Client: The target is a bacterial four helix bundle protein: MESKKYRHPQIFADVLVLYKQYFQAHSNLPKLFRVTIGSEILSELSSLMRLITLANFKKENSEDWKEAISCLKDIRSRVELLKSYFFVAWEMKLISHGFYADVSNRIESISKQAARWEAWIRKQLTNNKHRS

The starting binder is: DIIKFLEKLKKKLSKNPKGKKEVKIIEKILKDLRSGKDLTKKEIKQIASMIKALVKMYMKMRKQ

Predicted structure:
């Protein structure tokens, strides 16, 4: 059943795993990278956790669902930005090919979960309109 | 280490015509570093902004 397919804790947990994975690698990177691009990666990961939490609070009515969609669009935009941060780090040879592959796979999973969550909310809005 | 990082950043920004101002700033920072000066907090902020600009350029390339 699509209406109960996944839960907010799963996408949040995946972002938290990505945060922990990067944070451990972060300490081994050159200082200049840590205070520049590394801090931006951490900031974007924190923003994802905040936005996921906000979206989860917005599920009581159609206005809440519209706000949750806005949060999810922001989440998806930031996921694309995060992909670009990791790509730049890999291009500058700051992270290994294996690490890049691992984080890229997790980011793609997060992206798909956000897309499915947004689609589910949009379906609820359509169903709600047809009932009235 | 720092010099090699900045030379790589300069090279990546040079591939975009809109990165010319950033390249000139990096060249000045490199000149100062080669003369034995340390990075200032202002220069670290400038480097952070350049990396953000590089990421945004990559994002735009992916969307096209």
């Amino acid at each position: 059943m699509e209406s109960k397919k996944y839960r907010h804790p799963q996408i949040f947990a995946d972002v938290l795993v990505l945060y922990k994975q990067y944070f451990q690698a972060h300490s081994n990177l050159p200082k200049l990278f840590r205070v520049t691009i590394g801090s931006e990666i951490l900031s974007e990961l924190s923003s994802l956790m905040r936005l996921i939490t906000l979206a989860n609070f917005k599920k009581e009515n159609s206005e809440d669902w519209k706000e949750a969609i806005s949060c999810l669009k922001d989440i998806r935009s930031r996921v694309e930005l995060l992909k670009s941060y990791f790509f730049v780090a890999w291009e500058m040879k700051l992270i290994s090919h294996g690490f890049y592959a691992d984080v890229s796979n997790r980011i793609e999973s997060i992206s798909k979960q956000a897309a499915r969550w947004e689609a589910w909310i949009r379906k609820q809005l359509t169903n709600n309109k047809h009932r009235s | 280490d720092i010099i090699k990082f900045l030379e790589k950043l300069k090279k990546k920004l040079s591939k975009n015509p809109k990165g010319k101002k950033e390249v000139k700033i990096i060249e000045k920072i490199l000149k100062d570093l080669r003369s034995g000066k340390d990075l200032t907090k202002k220069e670290i902020k400038q480097i952070a902004s350049m990396i953000k600009a590089l990421v945004k350029m990559y994002m735009k390339m992916r969307k096209q």

Consultant: The structures are computed, so every effect on binding is a prediction rather than a measurement.

Client: Does mutating the binder's Tyr58 to Pro reduce its affinity for the target?

Consultant: Yes, predicted affinity falls. Tyr58, in the binder's third helix, lies against the target's Phe87, and with proline no reliable complex emerges. Proline removes the aromatic ring and probably disturbs the helix too.

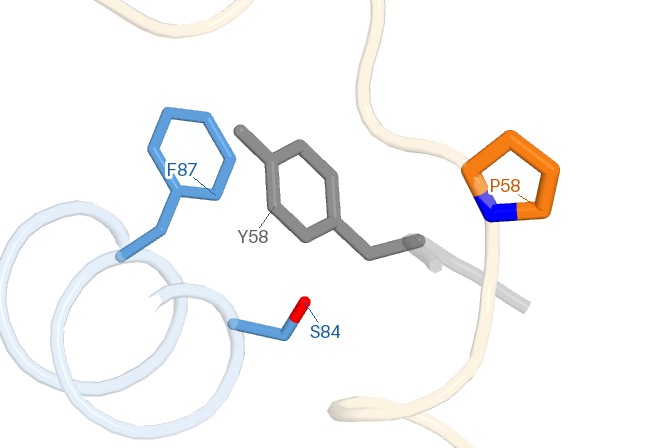
Tyr58 to Pro, overlaid on the earlier pose near target Ser84 and Phe87, with the old side chain gray, the new one orange and target residues blue. Dashes in these pictures mark polar contacts in a single prediction; only those that persist from model to model count as bonds in the text.

Client: Say what Asp1 to Ser does to the interaction.

Consultant: Nothing notable; the modelled interaction holds. Neither residue makes lasting contact with the target from this tip of the binder. We keep the starting design.

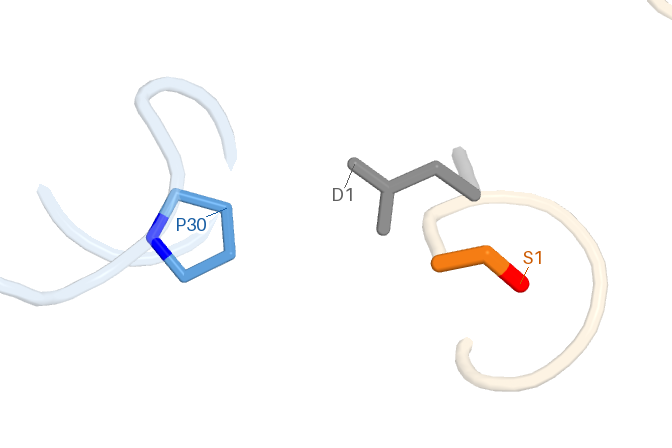
Asp1 to Ser, with target Pro30.

Client: Does Tyr58 to Lys weaken binding?

Consultant: Yes, it is predicted to. The binder's placement becomes uncertain. Lysine suits a helix, so this suggests the ring's contact with the target's Phe87 matters in itself.

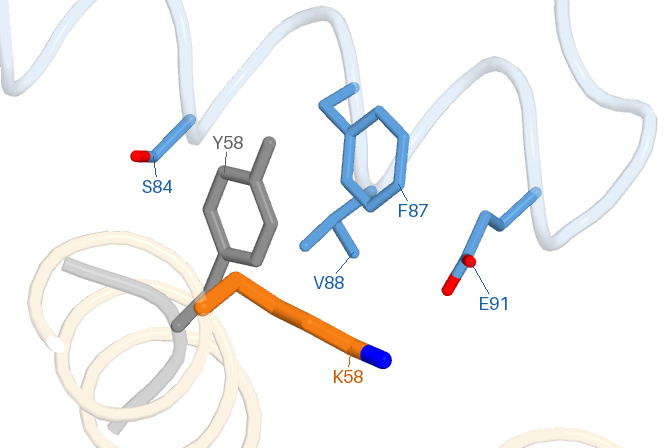
Tyr58 to Lys, with target Phe87, Val88 and Glu91.

Client: Weaker or stronger: the binder with Ile47 to Tyr?

Consultant: Much weaker, by prediction. Ile47, in the third helix, only grazes the target's Leu32 and Thr36. Tyrosine leaves no dependable binding arrangement, perhaps because its ring lacks room.

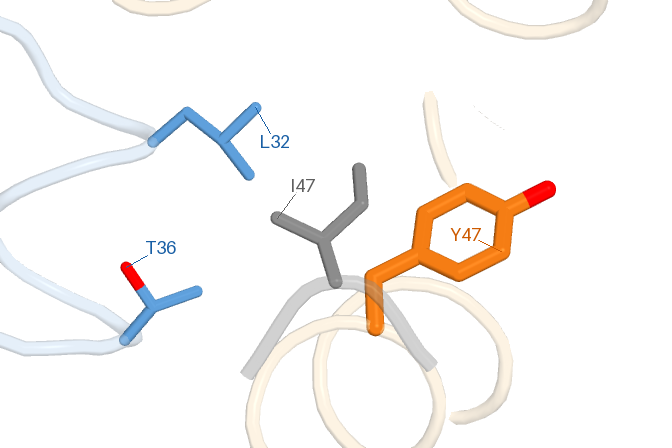
Ile47 to Tyr, with target Leu32 and Thr36.

Client: Does Val55 to Tyr reduce affinity?

Consultant: Yes, computed affinity decreases. Val55, also in the third helix, nestles against the target's Ser84, Tyr85 and Val88. The tyrosine design cannot be placed with confidence, suggesting that this spot needs a compact side chain.

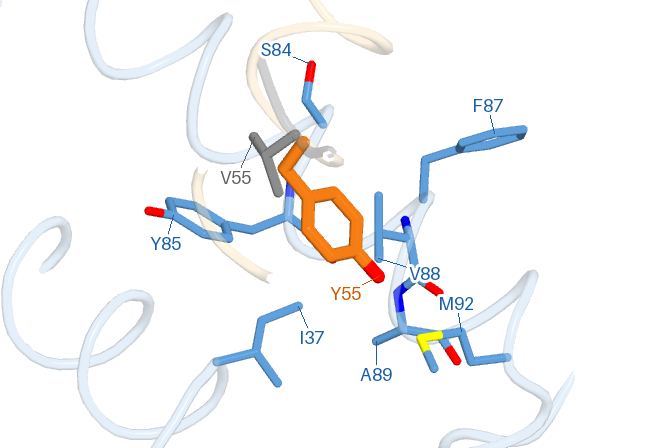
Val55 to Tyr, overlaid on the earlier pose near target Ser84, Tyr85 and Val88.

Client: Say what Ala48 to Ile does to the interaction.

Consultant: It loosens the predicted interaction. Ala48 rests on the target's Thr36 from the third helix, while isoleucine yields no trustworthy complex. Branching so near the backbone may crowd that threonine.

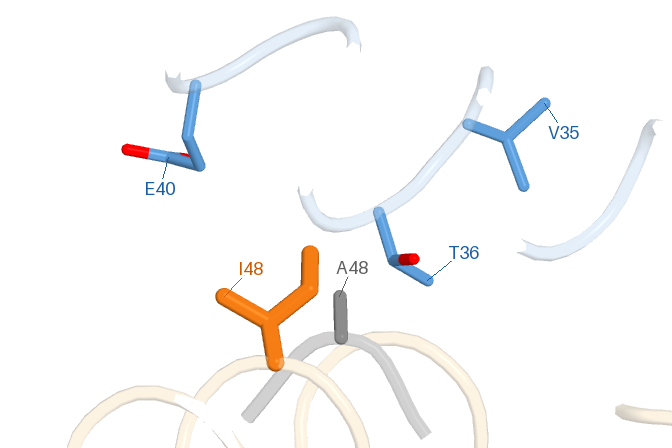
Ala48 to Ile, with target Val35, Thr36 and Glu40.

Client: Does Ala48 to Lys weaken binding?

Consultant: No, it is predicted to strengthen it. Lysine keeps alanine's contact with the target's Thr36, hydrogen bonds to its Ser39 and lies along its Glu40, forming a salt bridge. A flexible, positively charged chain seems to suit this polar patch, although the binder's Ile51 loses touch with Thr36. This becomes the best design so far, and Lys48 carries forward.

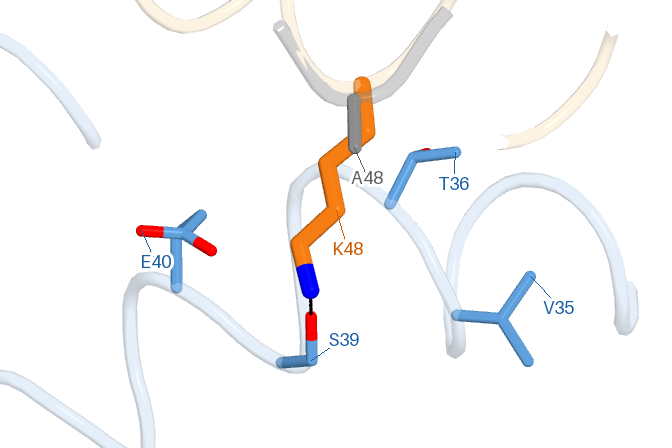
Ala48 to Lys, with target Thr36, Ser39 and Glu40.

Client: Weaker or stronger: that design with Ile44 to Leu?

Consultant: Weaker, in the prediction. Ile44, in the third helix, sits against the target's Leu32. Leucine merely brushes Leu32, Val35 and Thr36, and the binder's Leu39 also loses Leu32. Shape apparently counts here, since the two side chains are similarly hydrophobic.

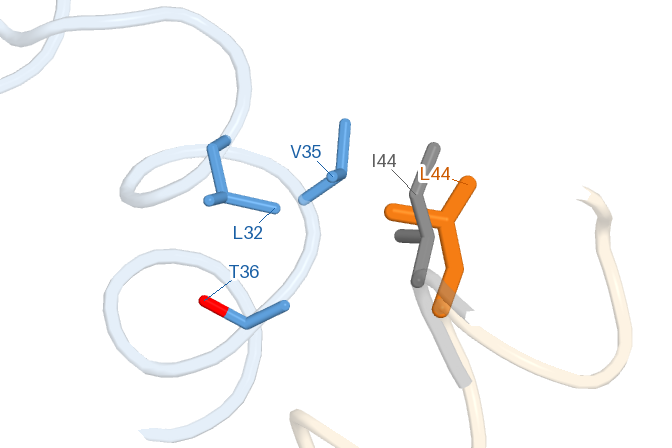
Ile44 to Leu, with target Leu32, Val35 and Thr36.

Client: Does Leu9 to Trp reduce affinity?

Consultant: No, predicted affinity is steady. Leu9, in the first helix, only skims the target's Met92 in this design, and tryptophan finds no lasting partner. The binder's Ile47 gains contact with the target's Thr36, while its Lys8 and Ile44 lose Met92 and Leu32 respectively. Leu9 stays.

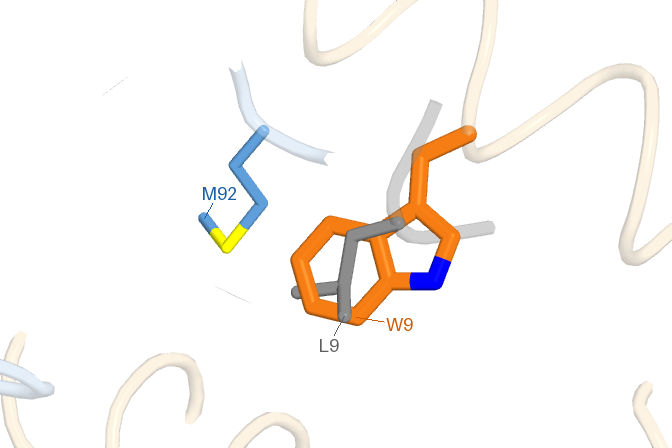
Leu9 to Trp, with target Met92.

Client: Say what Val55 to Tyr does to the interaction with Lys48 present.

Consultant: It greatly loosens the modelled interaction. Valine's fit against the target's Ser84, Tyr85 and Val88 again gives way to an uncertain placement. Lys48 does not appear to compensate.

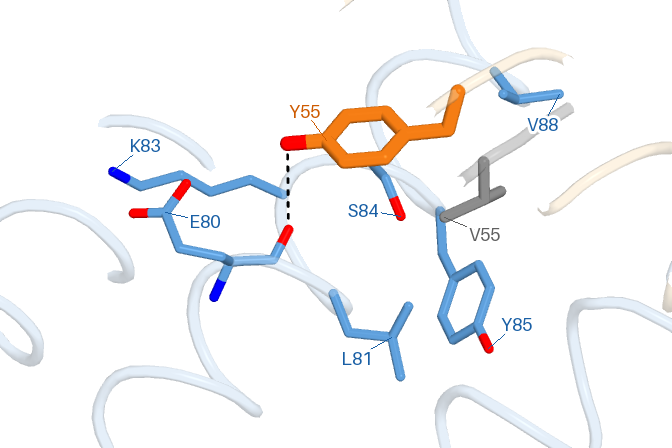
Val55 to Tyr, with target Ser84, Tyr85 and Val88.

Client: Does Val55 to Trp weaken binding?

Consultant: Yes, the predicted loss is large. Tryptophan is bulkier still and gives no credible complex, which supports the idea of tight space where valine meets the target.

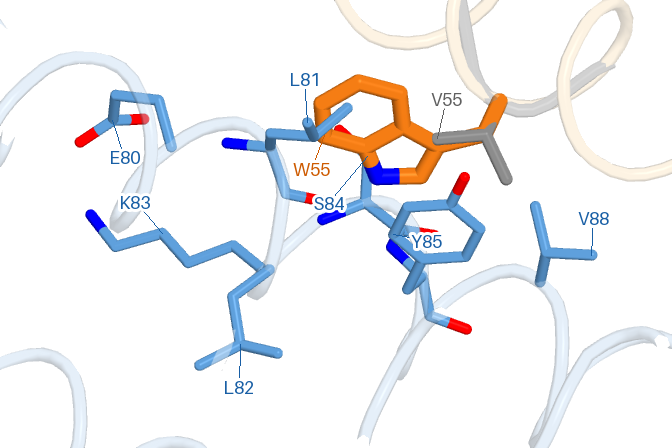
Val55 to Trp, overlaid on the earlier pose near target Ser84, Tyr85 and Val88.

Client: Weaker or stronger: the binder with Leu39 to Tyr?

Consultant: Far weaker, as modelled. Leu39 reaches from a binder loop to the target's Leu32, and with tyrosine the binding geometry is unresolved. A larger ring with a polar tip may fit this hydrophobic contact poorly.

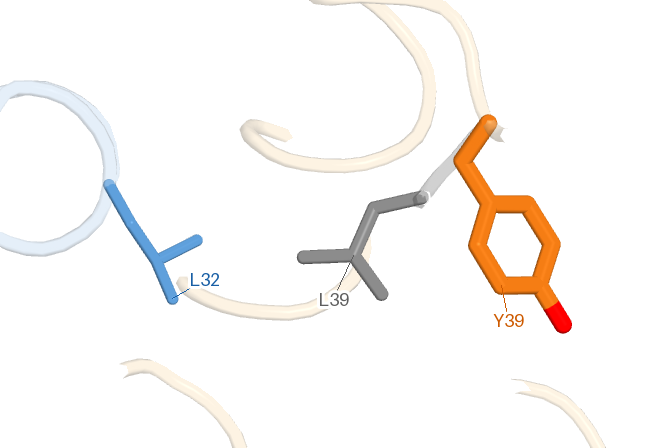
Leu39 to Tyr, overlaid on the earlier pose near target Leu32.

Client: Does Ile47 to His reduce affinity?

Consultant: Yes, predicted affinity drops sharply. Isoleucine's light contact with the target's Leu32 and Thr36 is replaced by no reliable arrangement. Even a smaller ring seems unwelcome, and its polarity may add to the cost.

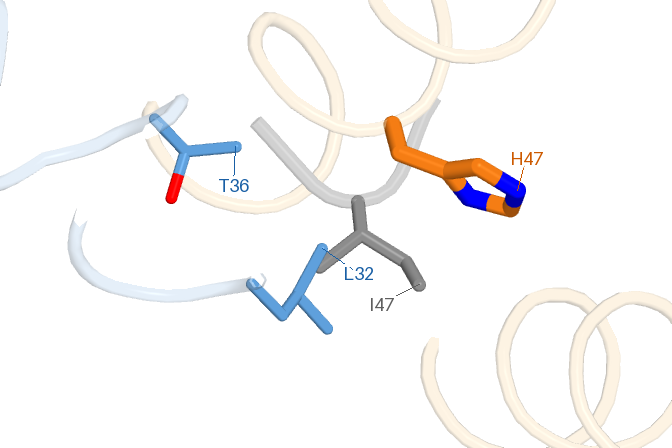
Ile47 to His, with target Leu32 and Thr36.

Client: Say what Ile47 to Tyr does to the interaction alongside Lys48.

Consultant: It loosens the computed interaction severely, again leaving the placement in doubt. Isoleucine's slight contact with the target's Leu32 and Thr36 hardly explains so large an effect, so the binder's own packing may also suffer.

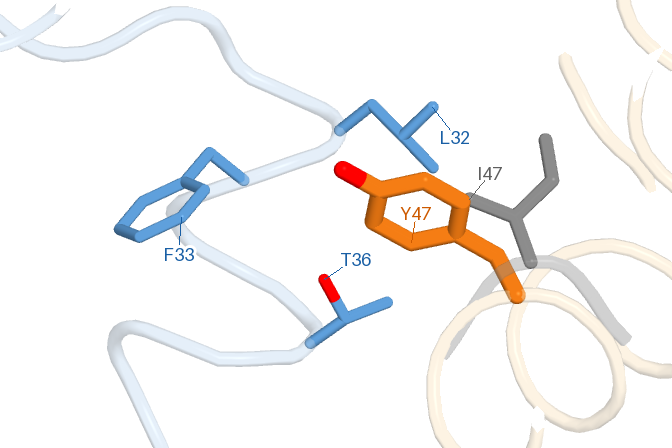
Ile47 to Tyr, with target Leu32, Phe33 and Thr36.

Client: Does Phe5 to Asn weaken binding?

Consultant: No, it is predicted to strengthen it greatly. Phe5, in the first helix, contacts the target's Phe33 and Met92. Asparagine keeps Phe33, reaches Leu94 and hydrogen bonds to the backbone of Met92. The binder's Ile2 also gains the target's Pro30 and Phe33, and its Leu6 gains Leu32. The smaller residue may let the helix settle closer while its amide anchors it. This is now the best design so far, carrying Asn5 and Lys48.

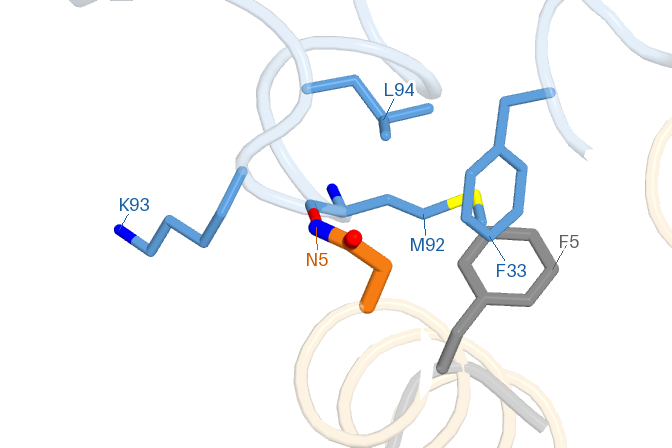
Phe5 to Asn, with target Phe33, Met92 and Leu94.

Client: Weaker or stronger: that design with Lys8 to Ile?

Consultant: Neither, according to the prediction. Both residues lean from the first helix onto the target's Met92 and Lys93, so the charge seems dispensable. The binder's Ile51 picks up the target's Phe33 without evident benefit. Lys8 stays.

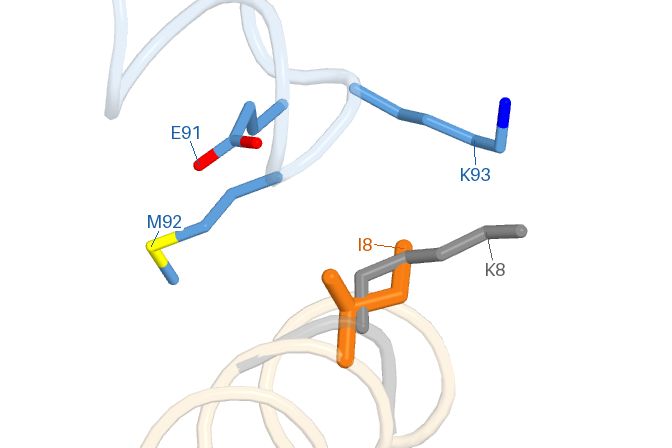
Lys8 to Ile, with target Met92 and Lys93.

Client: Does Ile47 to Val reduce affinity?

Consultant: No, modelled affinity holds. Valine keeps the contact with the target's Leu32 and adds Thr36, while the binder's Ile2 loses Leu32. A compact, branched hydrophobic residue appears to fit where rings do not. We retain Ile47.

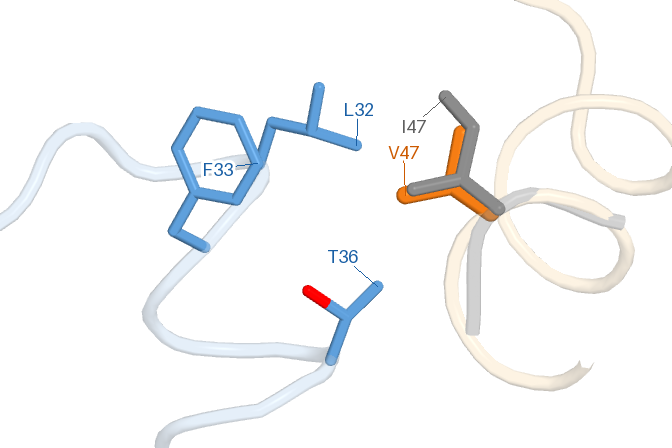
Ile47 to Val, with target Leu32, Phe33 and Thr36.

Client: Say what Lys48 to Ala does to the interaction.

Consultant: Nothing notable; the predicted interaction holds. Alanine still touches the target's Thr36 but gives up Ser39 and Glu40. The binder's Lys52 now forms a salt bridge with Glu40, which may compensate. Lys48 stays, though its earlier advantage is not evident with Asn5 present.

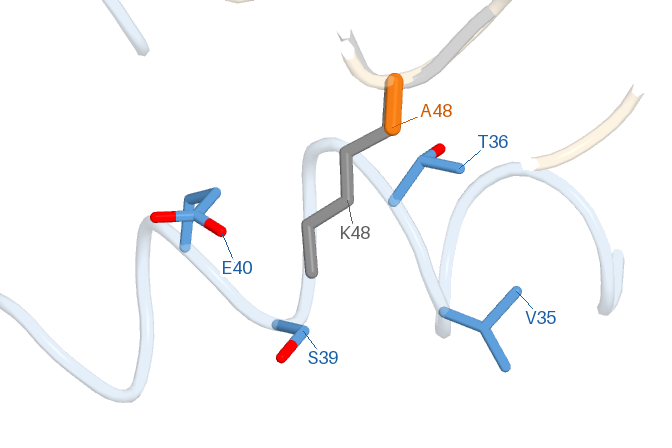
Lys48 to Ala, with target Thr36, Ser39 and Glu40.

Client: Which design is best overall?

Consultant: The one combining Ala48 to Lys and Phe5 to Asn. It has a confidently modelled interface and is predicted to bind far better than the start: DIIKNLEKLKKKLSKNPKGKKEVKIIEKILKDLRSGKDLTKKEIKQIKSMIKALVKMYMKMRKQ

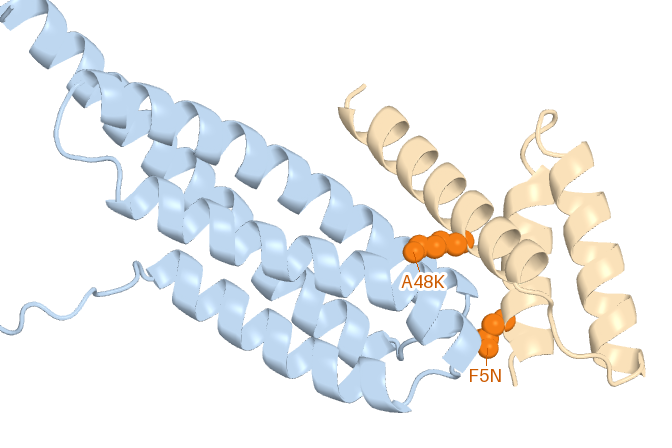
The final complex, with the target pale blue, the binder pale orange and the mutated side chains Asn5 and Lys48 as orange spheres.

Client: What does this target want from a binder?

Consultant: The predictions favor hydrophobic cover for the target's Leu32 and Phe33. The binder's Ile2 and Leu6 touch both, while Leu39, Ile44 and isoleucine or valine at 47 surround Leu32. Along the third helix, they favor compact Val55 against the target's Ser84, Tyr85 and Val88, and aromatic Tyr58 against its Phe87. The binder's Ile51, Leu54 and Met59 extend that surface, though no mutation tests them.

Among polar contacts, they favor the binder's Asn5 bonding to the backbone of the target's Met92, and a lysine at 48 or 52 pairing with its Glu40. The binder's Lys12 and Arg62, also untested, form salt bridges with the target's Glu91 and Glu80. Binder positions 1, 8 and 9 tolerate the substitutions tried.

The predictions disfavor aromatic rings at binder positions 39, 47 and 55, leucine at 44, isoleucine at 48, and proline or lysine at 58.